The target is a putative pre-16S rRNA nuclease from an Acidimicrobiia bacterium, or possibly one domain of it. The site centres on an exposed beta strand, flanked by helices and loops that offer aromatic and other nonpolar surfaces.

Target sequence: MTDRRLIGLDMGLRRVGVAVTAGAIALARETVDRDDALKALHDLCDEIDPEWIVVGLPVSLDGSETDSAAEARRFGLDVARGTGRTVVFWDERFTSVMAARELGAAGTTGSRRKAATDQVAAAIVLQAYLDGTRT

Starting binder, a nanobody: QVQLQESGGGLVQSGGSLRLSCAASRNILIFNEMGWYRQAPGNQRELVASITNYGSTNYVDSVKGRFTISRDIAENTVYLQMNSLNPEDTAVYYCKGSQLLPRGPEDYWGKGTQVTVSS

The two are predicted to dock like this:
């Protein structure tokens, strides 16, 4: 069985966390400014040729659609258009992304903390997707 | 071009069971959501059950506890196990897949399979 080549995204207000697959493992790759994200993703798609892109949806714990989730859905459409790749969404309630963000906030300072947290969150989303879609 | 092919329909007595299959020509994980819809003569097509690419399921109230949607990712197939069937379940059942493509959202439909439940 061939392991999938995927990109995982965690969209924040100003930045996008990016993760990629390495075999069966999701690895944090980078964090990019929201305004630069589509160009960076286009270049990354050329580099790794992903089968599709996974975008996390920050739905609230009670299942209601948040403003952030609506923005993530709109971003997913922009990503599909900008990269030429199929986009799928992952409901973040099925992962420990919130716990990872809390730990990241406690462990570093300033913009380095925020950047590390975003790409780690993307890796957690992508790993949960891989684990939840195993054949 | 994505194709969906339903099978498993037929005639069954009330109280019986059927298992519908929907085979996709592509990896089913490209769909954000797949589902089963049904249409009885003279009625609008209605949702029966759906499953997201991460495995979360949803059911209309009238089938909860009787129907189960599931999938086999390796076989690119989605199933609908229908138990405790009654005549009101008689309909054509359609498989649907929803995909987000670069040109926008797109729905794909199978051609349908007839389910007939006799008294």
């Amino acid at each position: 069985m061939t392991d999938r080549r995927l990109i995982g995204l965690d969209m924040g207000l100003r930045r996008v966390g990016v993760a990629v697959t390495a075999g069966a493992i999701a690895l944090a790759r980078e964090t990019v400014d929201r305004d630069d994200a589509l160009k960076a993703l286009h270049d990354l798609c050329d580099e790794i040729d992903p089968e599709w892109i996974v975008v996390g949806l920050p739905v609230s714990l009670d299942g209601s659609e948040t403003d952030s989730a609506a923005e993530a859905r709109r971003f997913g459409l922009d990503v599909a258009r900008g990269t030429g790749r199929t986009v799928v969404f992952w409901d973040e309630r099925f992962t420990s992304v919130m716990a990872a963000r809390e730990l990241g906030a406690a462990g570093t300072t300033g913009s380095r903390r925020k950047a590390a947290t975003d790409q780690v969150a993307a890796a957690i989303v992508l790993q949960a997707y891989l684990d939840g879609t195993r054949t | 071009q994505v194709q969906l092919q339903e099978s498993g329909g037929g005639l069954v007595q009330s109280g019986g069971s059927l298992r519908l299959s929907c085979a996709a020509s592509r990896n089913i994980l490209i769909f954000n959501e797949m589902g089963w819809y049904r249409q009885a003569p003279g009625n609008q097509r209605e949702l029966v059950a759906s499953i997201t690419n991460y495995g979360s399921t949803n059911y209309v109230d009238s089938v909860k506890g009787r129907f189960t949607i599931s999938r086999d990712i390796a076989e690119n197939t989605v199933y609908l196990q229908m138990n405790s069937l009654n005549p009101e379940d008689t309909a054509v059942y359609y498989c649907k897949g929803s995909q987000l493509l670069p040109r926008g959202p797109e729905d794909y439909w199978g051609k349908g399979t007839q389910v007939t439940v006799s008294s």

Every structure and outcome here is a computed prediction, and none has been tested in the laboratory. Residues are numbered sequentially along each chain, without an antibody scheme.

At the start, the binder's N27, L29 and I30, in CDR1, gather around the target's W52. Binder residues N32 and L100 hydrogen-bond to the backbone of the target strand, while Y54, in CDR2, lies against the target's F89, W90, D91 and F94. In CDR3, Q99 and P102 meet the stretch leading into that strand.

What happens with L101->I, a replacement in the binder's CDR3? The design ranks far better and becomes the best design so far. Leucine and isoleucine alike only graze the target's A80 and T86, but elsewhere the binder's N53 gains a hydrogen bond to the backbone of target F89. The benefit may therefore be indirect, coming from how the loop settles and seats the nanobody.

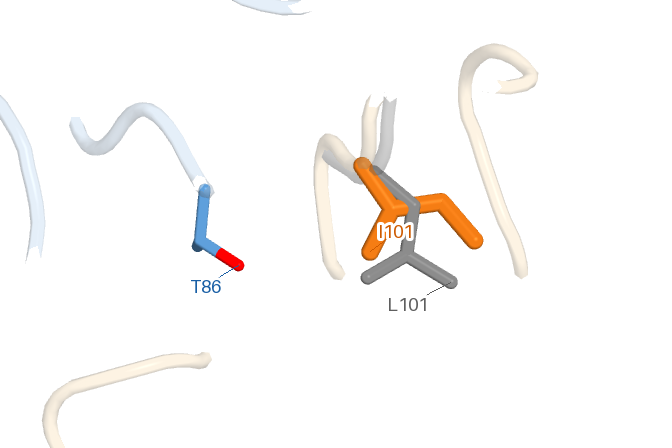
L101->I is shown near target T86, with the old side chain gray, the new one orange and the target blue. The close-ups each come from a single predicted structure, whose polar contacts are dashed; the text follows the consensus of the predictions, so the two can differ.

How does N27->T, in CDR1, fare? It ranks better, and the threonine is carried forward along with I101. Both the old and new side chains rest against the target's W52. Threonine's methyl group may suit that indole ring better than a polar amide does, though the contacts themselves show no difference.

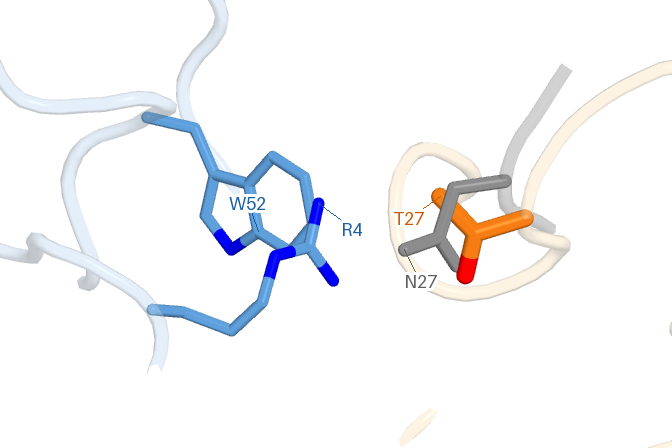
N27->T is shown with the target's R4 and W52.

What does Y54->I do in CDR2? This step ranks far worse, so tyrosine stays. In the best design so far, Y54 lies against the target's W90 and D91, and isoleucine touches both and F94 as well. The contacts alone do not explain the drop, but a branched aliphatic group may fit this surface less well than a flat ring.

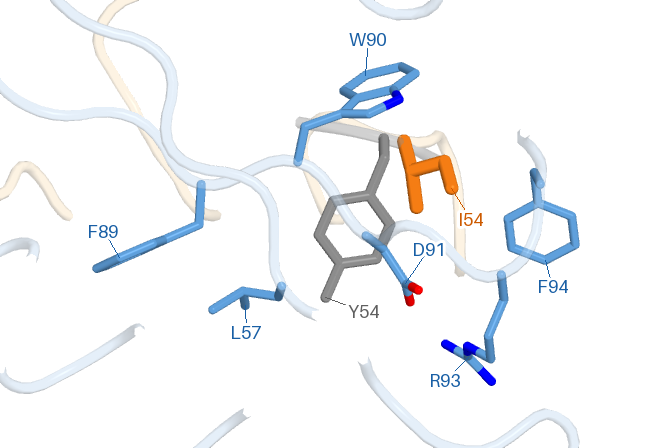
Y54->I appears among target residues including W90, D91 and F94.

And if CDR1 takes L29->W? The result ranks far worse and is set aside. Leucine sits against the target's W52 and T133. Tryptophan leaves W52, lies on G132 and T133, and hydrogen-bonds through its backbone to target Y129.

The binder's N53 and Y54 pick up target W90 and F94, respectively. However, binder N32 no longer packs against F89, framework residue I73 leaves T133, and Q99 loses its hydrogen bond to T86. The bulky ring seems to shift the whole interface.

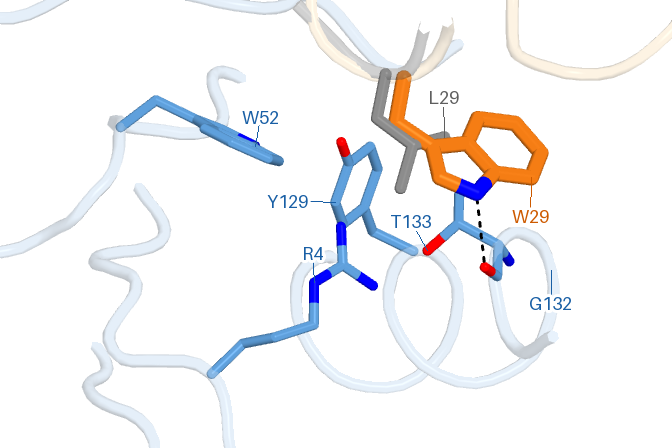
L29->W is drawn with the target's R4, W52, Y129, G132 and T133.

What comes of I30->V, the next residue along? The ranking is about the same, and isoleucine is retained. Valine is one carbon smaller but leans on the target's W52 just as isoleucine does, which suggests that the extra carbon contributes little.

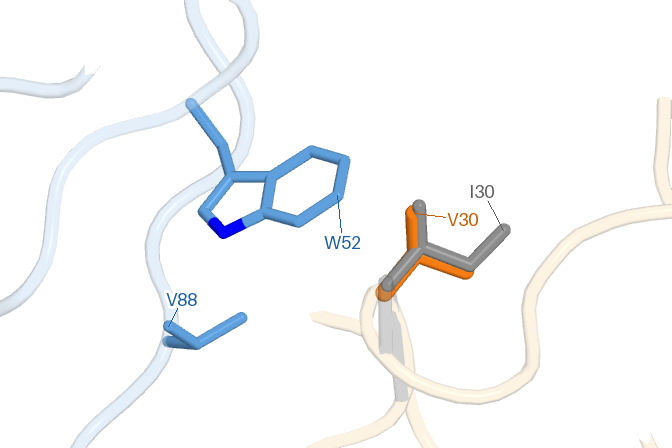
I30->V sits beside the target's W52 and V88.

Where does Y54->N leave the design? It ranks worse, and the replacement is dropped. Asparagine keeps tyrosine's contact with target W90 but not with D91, and the binder's N32 stops packing against target V88 and F89. A short amide probably cannot cover the surface that the ring spans.

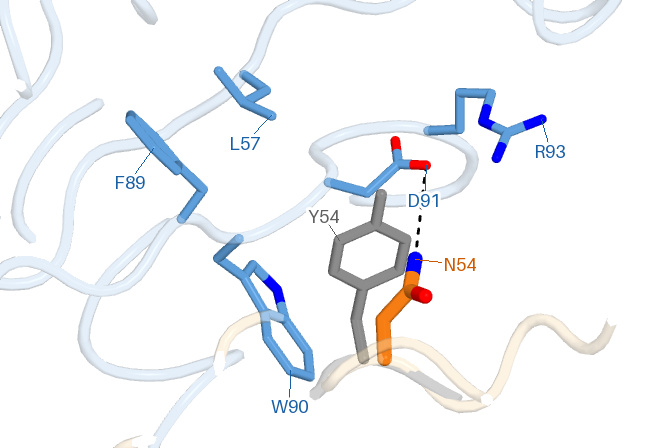
Y54->N is shown with target residues including F89, W90 and D91.

What follows from P102->I, in CDR3? The variant ranks far worse, and proline remains. P102 nestles against the target's A80, G84 and R85, where a helix gives way to a loop. With isoleucine, the nanobody cannot be placed reliably on the target. Proline restricts its own backbone, so it plausibly holds CDR3 in a shape that fits here.

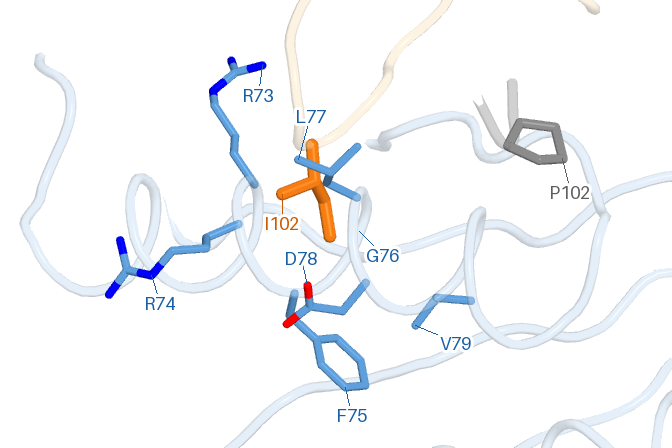
P102->I is laid onto the earlier design's pose, beside target residues R73 through V79.

How about Y54->K? Lysine ranks far worse and is not kept. Whereas tyrosine rests on the target's W90 and D91, this variant has no dependable predicted arrangement, so there are no new contacts to read. One might expect lysine to pair with the acidic D91, but a flexible, charged chain appears to be a poor substitute for the ring.

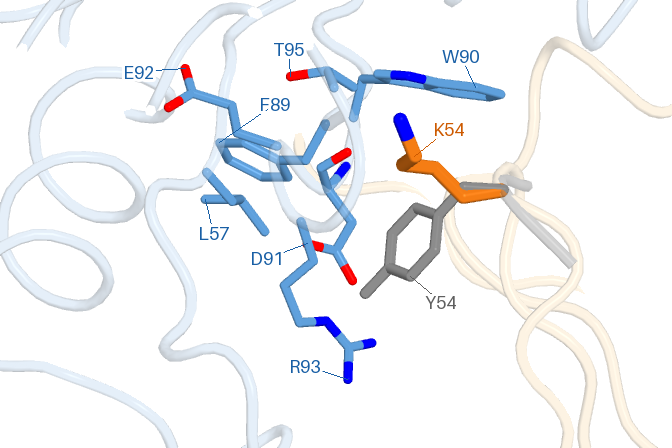
Y54->K is overlaid on the earlier design's pose, near target residues including W90, D91 and E92.

What is the effect of Y54->L? The design ranks worse, leaving tyrosine in place. Leucine meets the same target residues, W90 and D91, so the identity of the neighbours cannot account for the result. Taken with isoleucine, asparagine and lysine, it suggests that this patch prefers something particular to tyrosine, perhaps its broad aromatic face or its hydroxyl.

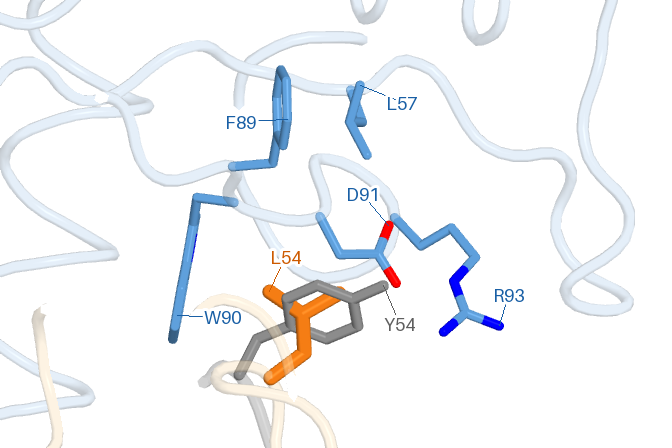
Y54->L appears with target residues including F89, W90 and D91.

What happens when CDR1 receives N32->P? This step ranks far worse and is discarded. N32 hydrogen-bonds to the backbone of the target's V87 and F89 and lies against V88 and F89, whereas the proline variant finds no convincing position. Proline has no amide side chain to offer the strand and also constrains the loop, and either could be responsible.

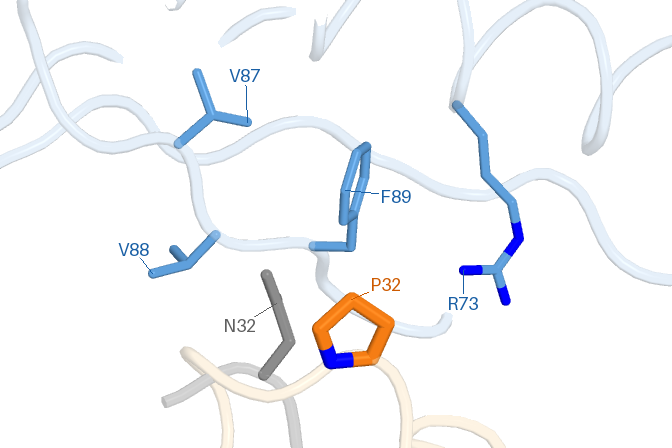
N32->P is drawn with the target's R73, V87, V88 and F89.

How does I30->M compare with the best design so far? The two rank roughly level, so I30 stays. Methionine keeps the contact with target W52 and also reaches T86, while the binder's Q99 loses both its hydrogen bond and its packing there. Meanwhile binder L29 gains a backbone hydrogen bond to target Y129, and Y54 touches target F94. These gains and losses may cancel.

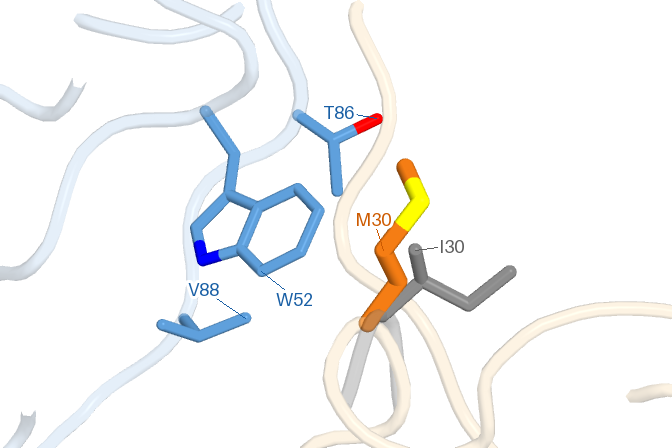
I30->M is shown beside the target's W52, T86 and V88.

What does N53->I bring to CDR2? It ranks far worse, and asparagine is kept. N53 has been hydrogen-bonded to the backbone of target F89 since the first step, and with isoleucine the binder's placement becomes uncertain. An exposed strand backbone generally favors polar partners, so a branched hydrocarbon probably removes a useful bond and may crowd the strand as well.

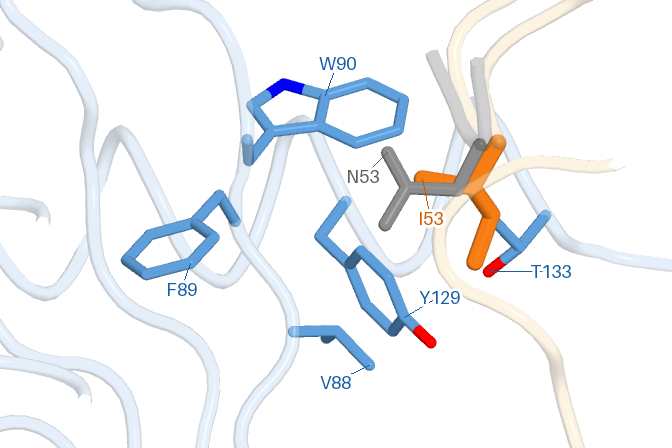
N53->I is laid onto the earlier design's pose, near target residues including V88, F89 and W90.

Suppose CDR3 takes I101->S: what then? Serine ranks better, and this variant becomes the best design so far. Like isoleucine, it hardly brushes the target's A80 and T86, and the only other change is that binder P102 leaves A80. The contacts do not explain the gain. A small polar residue may simply suit the shape and exposure of this loop.

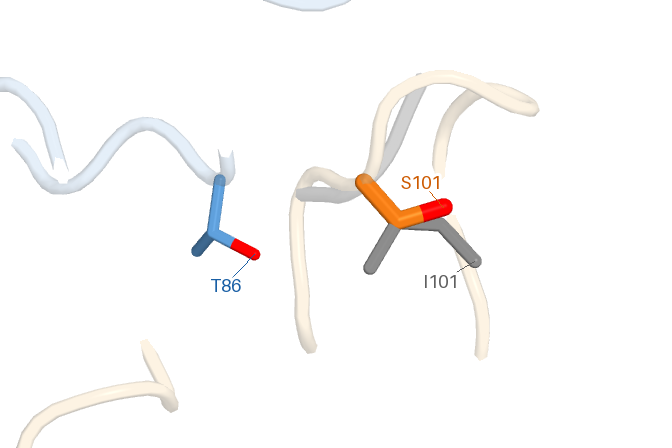
I101->S is shown next to target T86.

And what of S101->D at the same position? Aspartate ranks worse, so serine carries on. Both make only glancing contact with the target's A80 and T86, which again leaves the cause unclear. Since leucine, isoleucine, serine and aspartate all scarcely meet the target, their differences may lie in loop conformation, with charge a possible factor here.

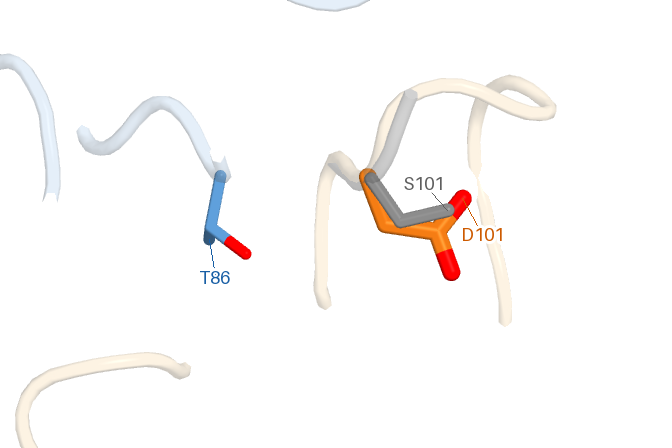
S101->D is drawn alongside target T86.

How does the design respond to I30->T? Its rank is essentially unchanged, and the replacement is not adopted. Threonine still lies against target W52 and adds T86, while the binder's Q99 gives up its hydrogen bond and packing with T86. As with methionine, that loss seems tolerable, and position 30 can apparently accept some polarity.

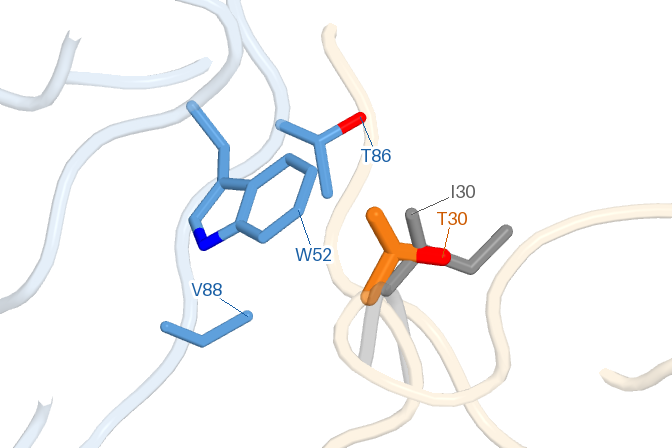
I30->T appears with the target's W52, T86 and V88.

What results from I30->W? The design ranks far worse, and isoleucine stays. Tryptophan keeps target W52 and adds T86, but the binder's L29 moves off W52 onto Y129 and G132, forming a backbone hydrogen bond to Y129. Binder I73 loses target T133, and Q99 loses its bond to T86.

Methionine and threonine give up that Q99 bond without penalty, so the displacement of L29 and I73 is the likelier cause. The same W52 and T133 contacts disappear with L29->W.

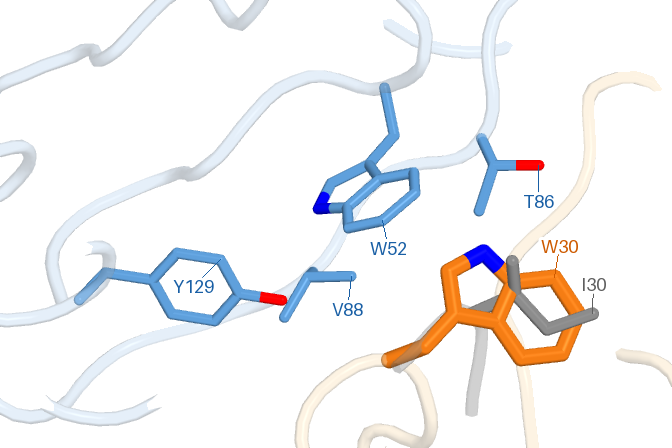
I30->W is shown among the target's W52, T86, V88 and Y129.

The best design overall carries N27->T/L101->S. It ranks far better than the starting nanobody, and its interface is predicted with confidence.

Final sequence: QVQLQESGGGLVQSGGSLRLSCAASRTILIFNEMGWYRQAPGNQRELVASITNYGSTNYVDSVKGRFTISRDIAENTVYLQMNSLNPEDTAVYYCKGSQLSPRGPEDYWGKGTQVTVSS

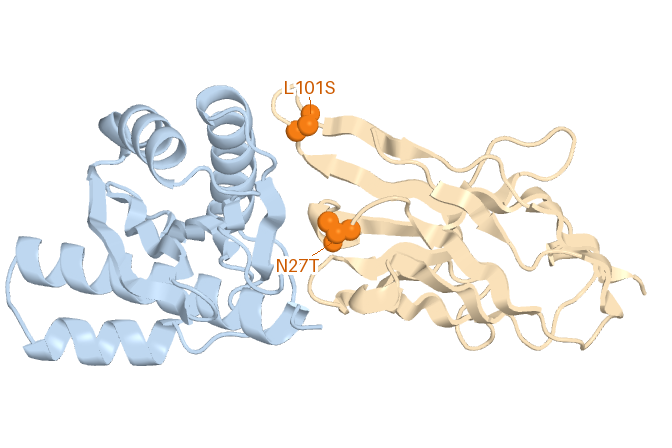
The whole final complex has the target in pale blue and the binder in pale orange, with side chains that differ from the start as orange spheres.

So what does this target want from a binder? The predictions favor hydrogen-bonding partners for its exposed strand: the binder's N32 at V87 and F89, N53 at F89, and the backbone of L100 at V87. The side chain of L100, never varied here, also covers the target's G76, L77, V87 and F89. At one end of the strand they favor tyrosine at binder position 54, against target W90, D91 and F94. At the other they favor proline at 102, against target G84 and R85.

Around the target's W52, the preference is for moderate size: threonine at binder position 27, leucine at 29, and isoleucine, valine, methionine or threonine at 30. Nearby, the framework's I73 and A74 rest on the target's C-terminal end. Binder position 101 matters despite scarcely touching the target, and serine ranks best of the residues tried there.

The predictions argue against tryptophan at 29 or 30, proline at 32, isoleucine at 53 or 102, and aspartate in place of serine at 101. They also disfavor trading the ring at 54 for any of the aliphatic, amide or charged side chains tried.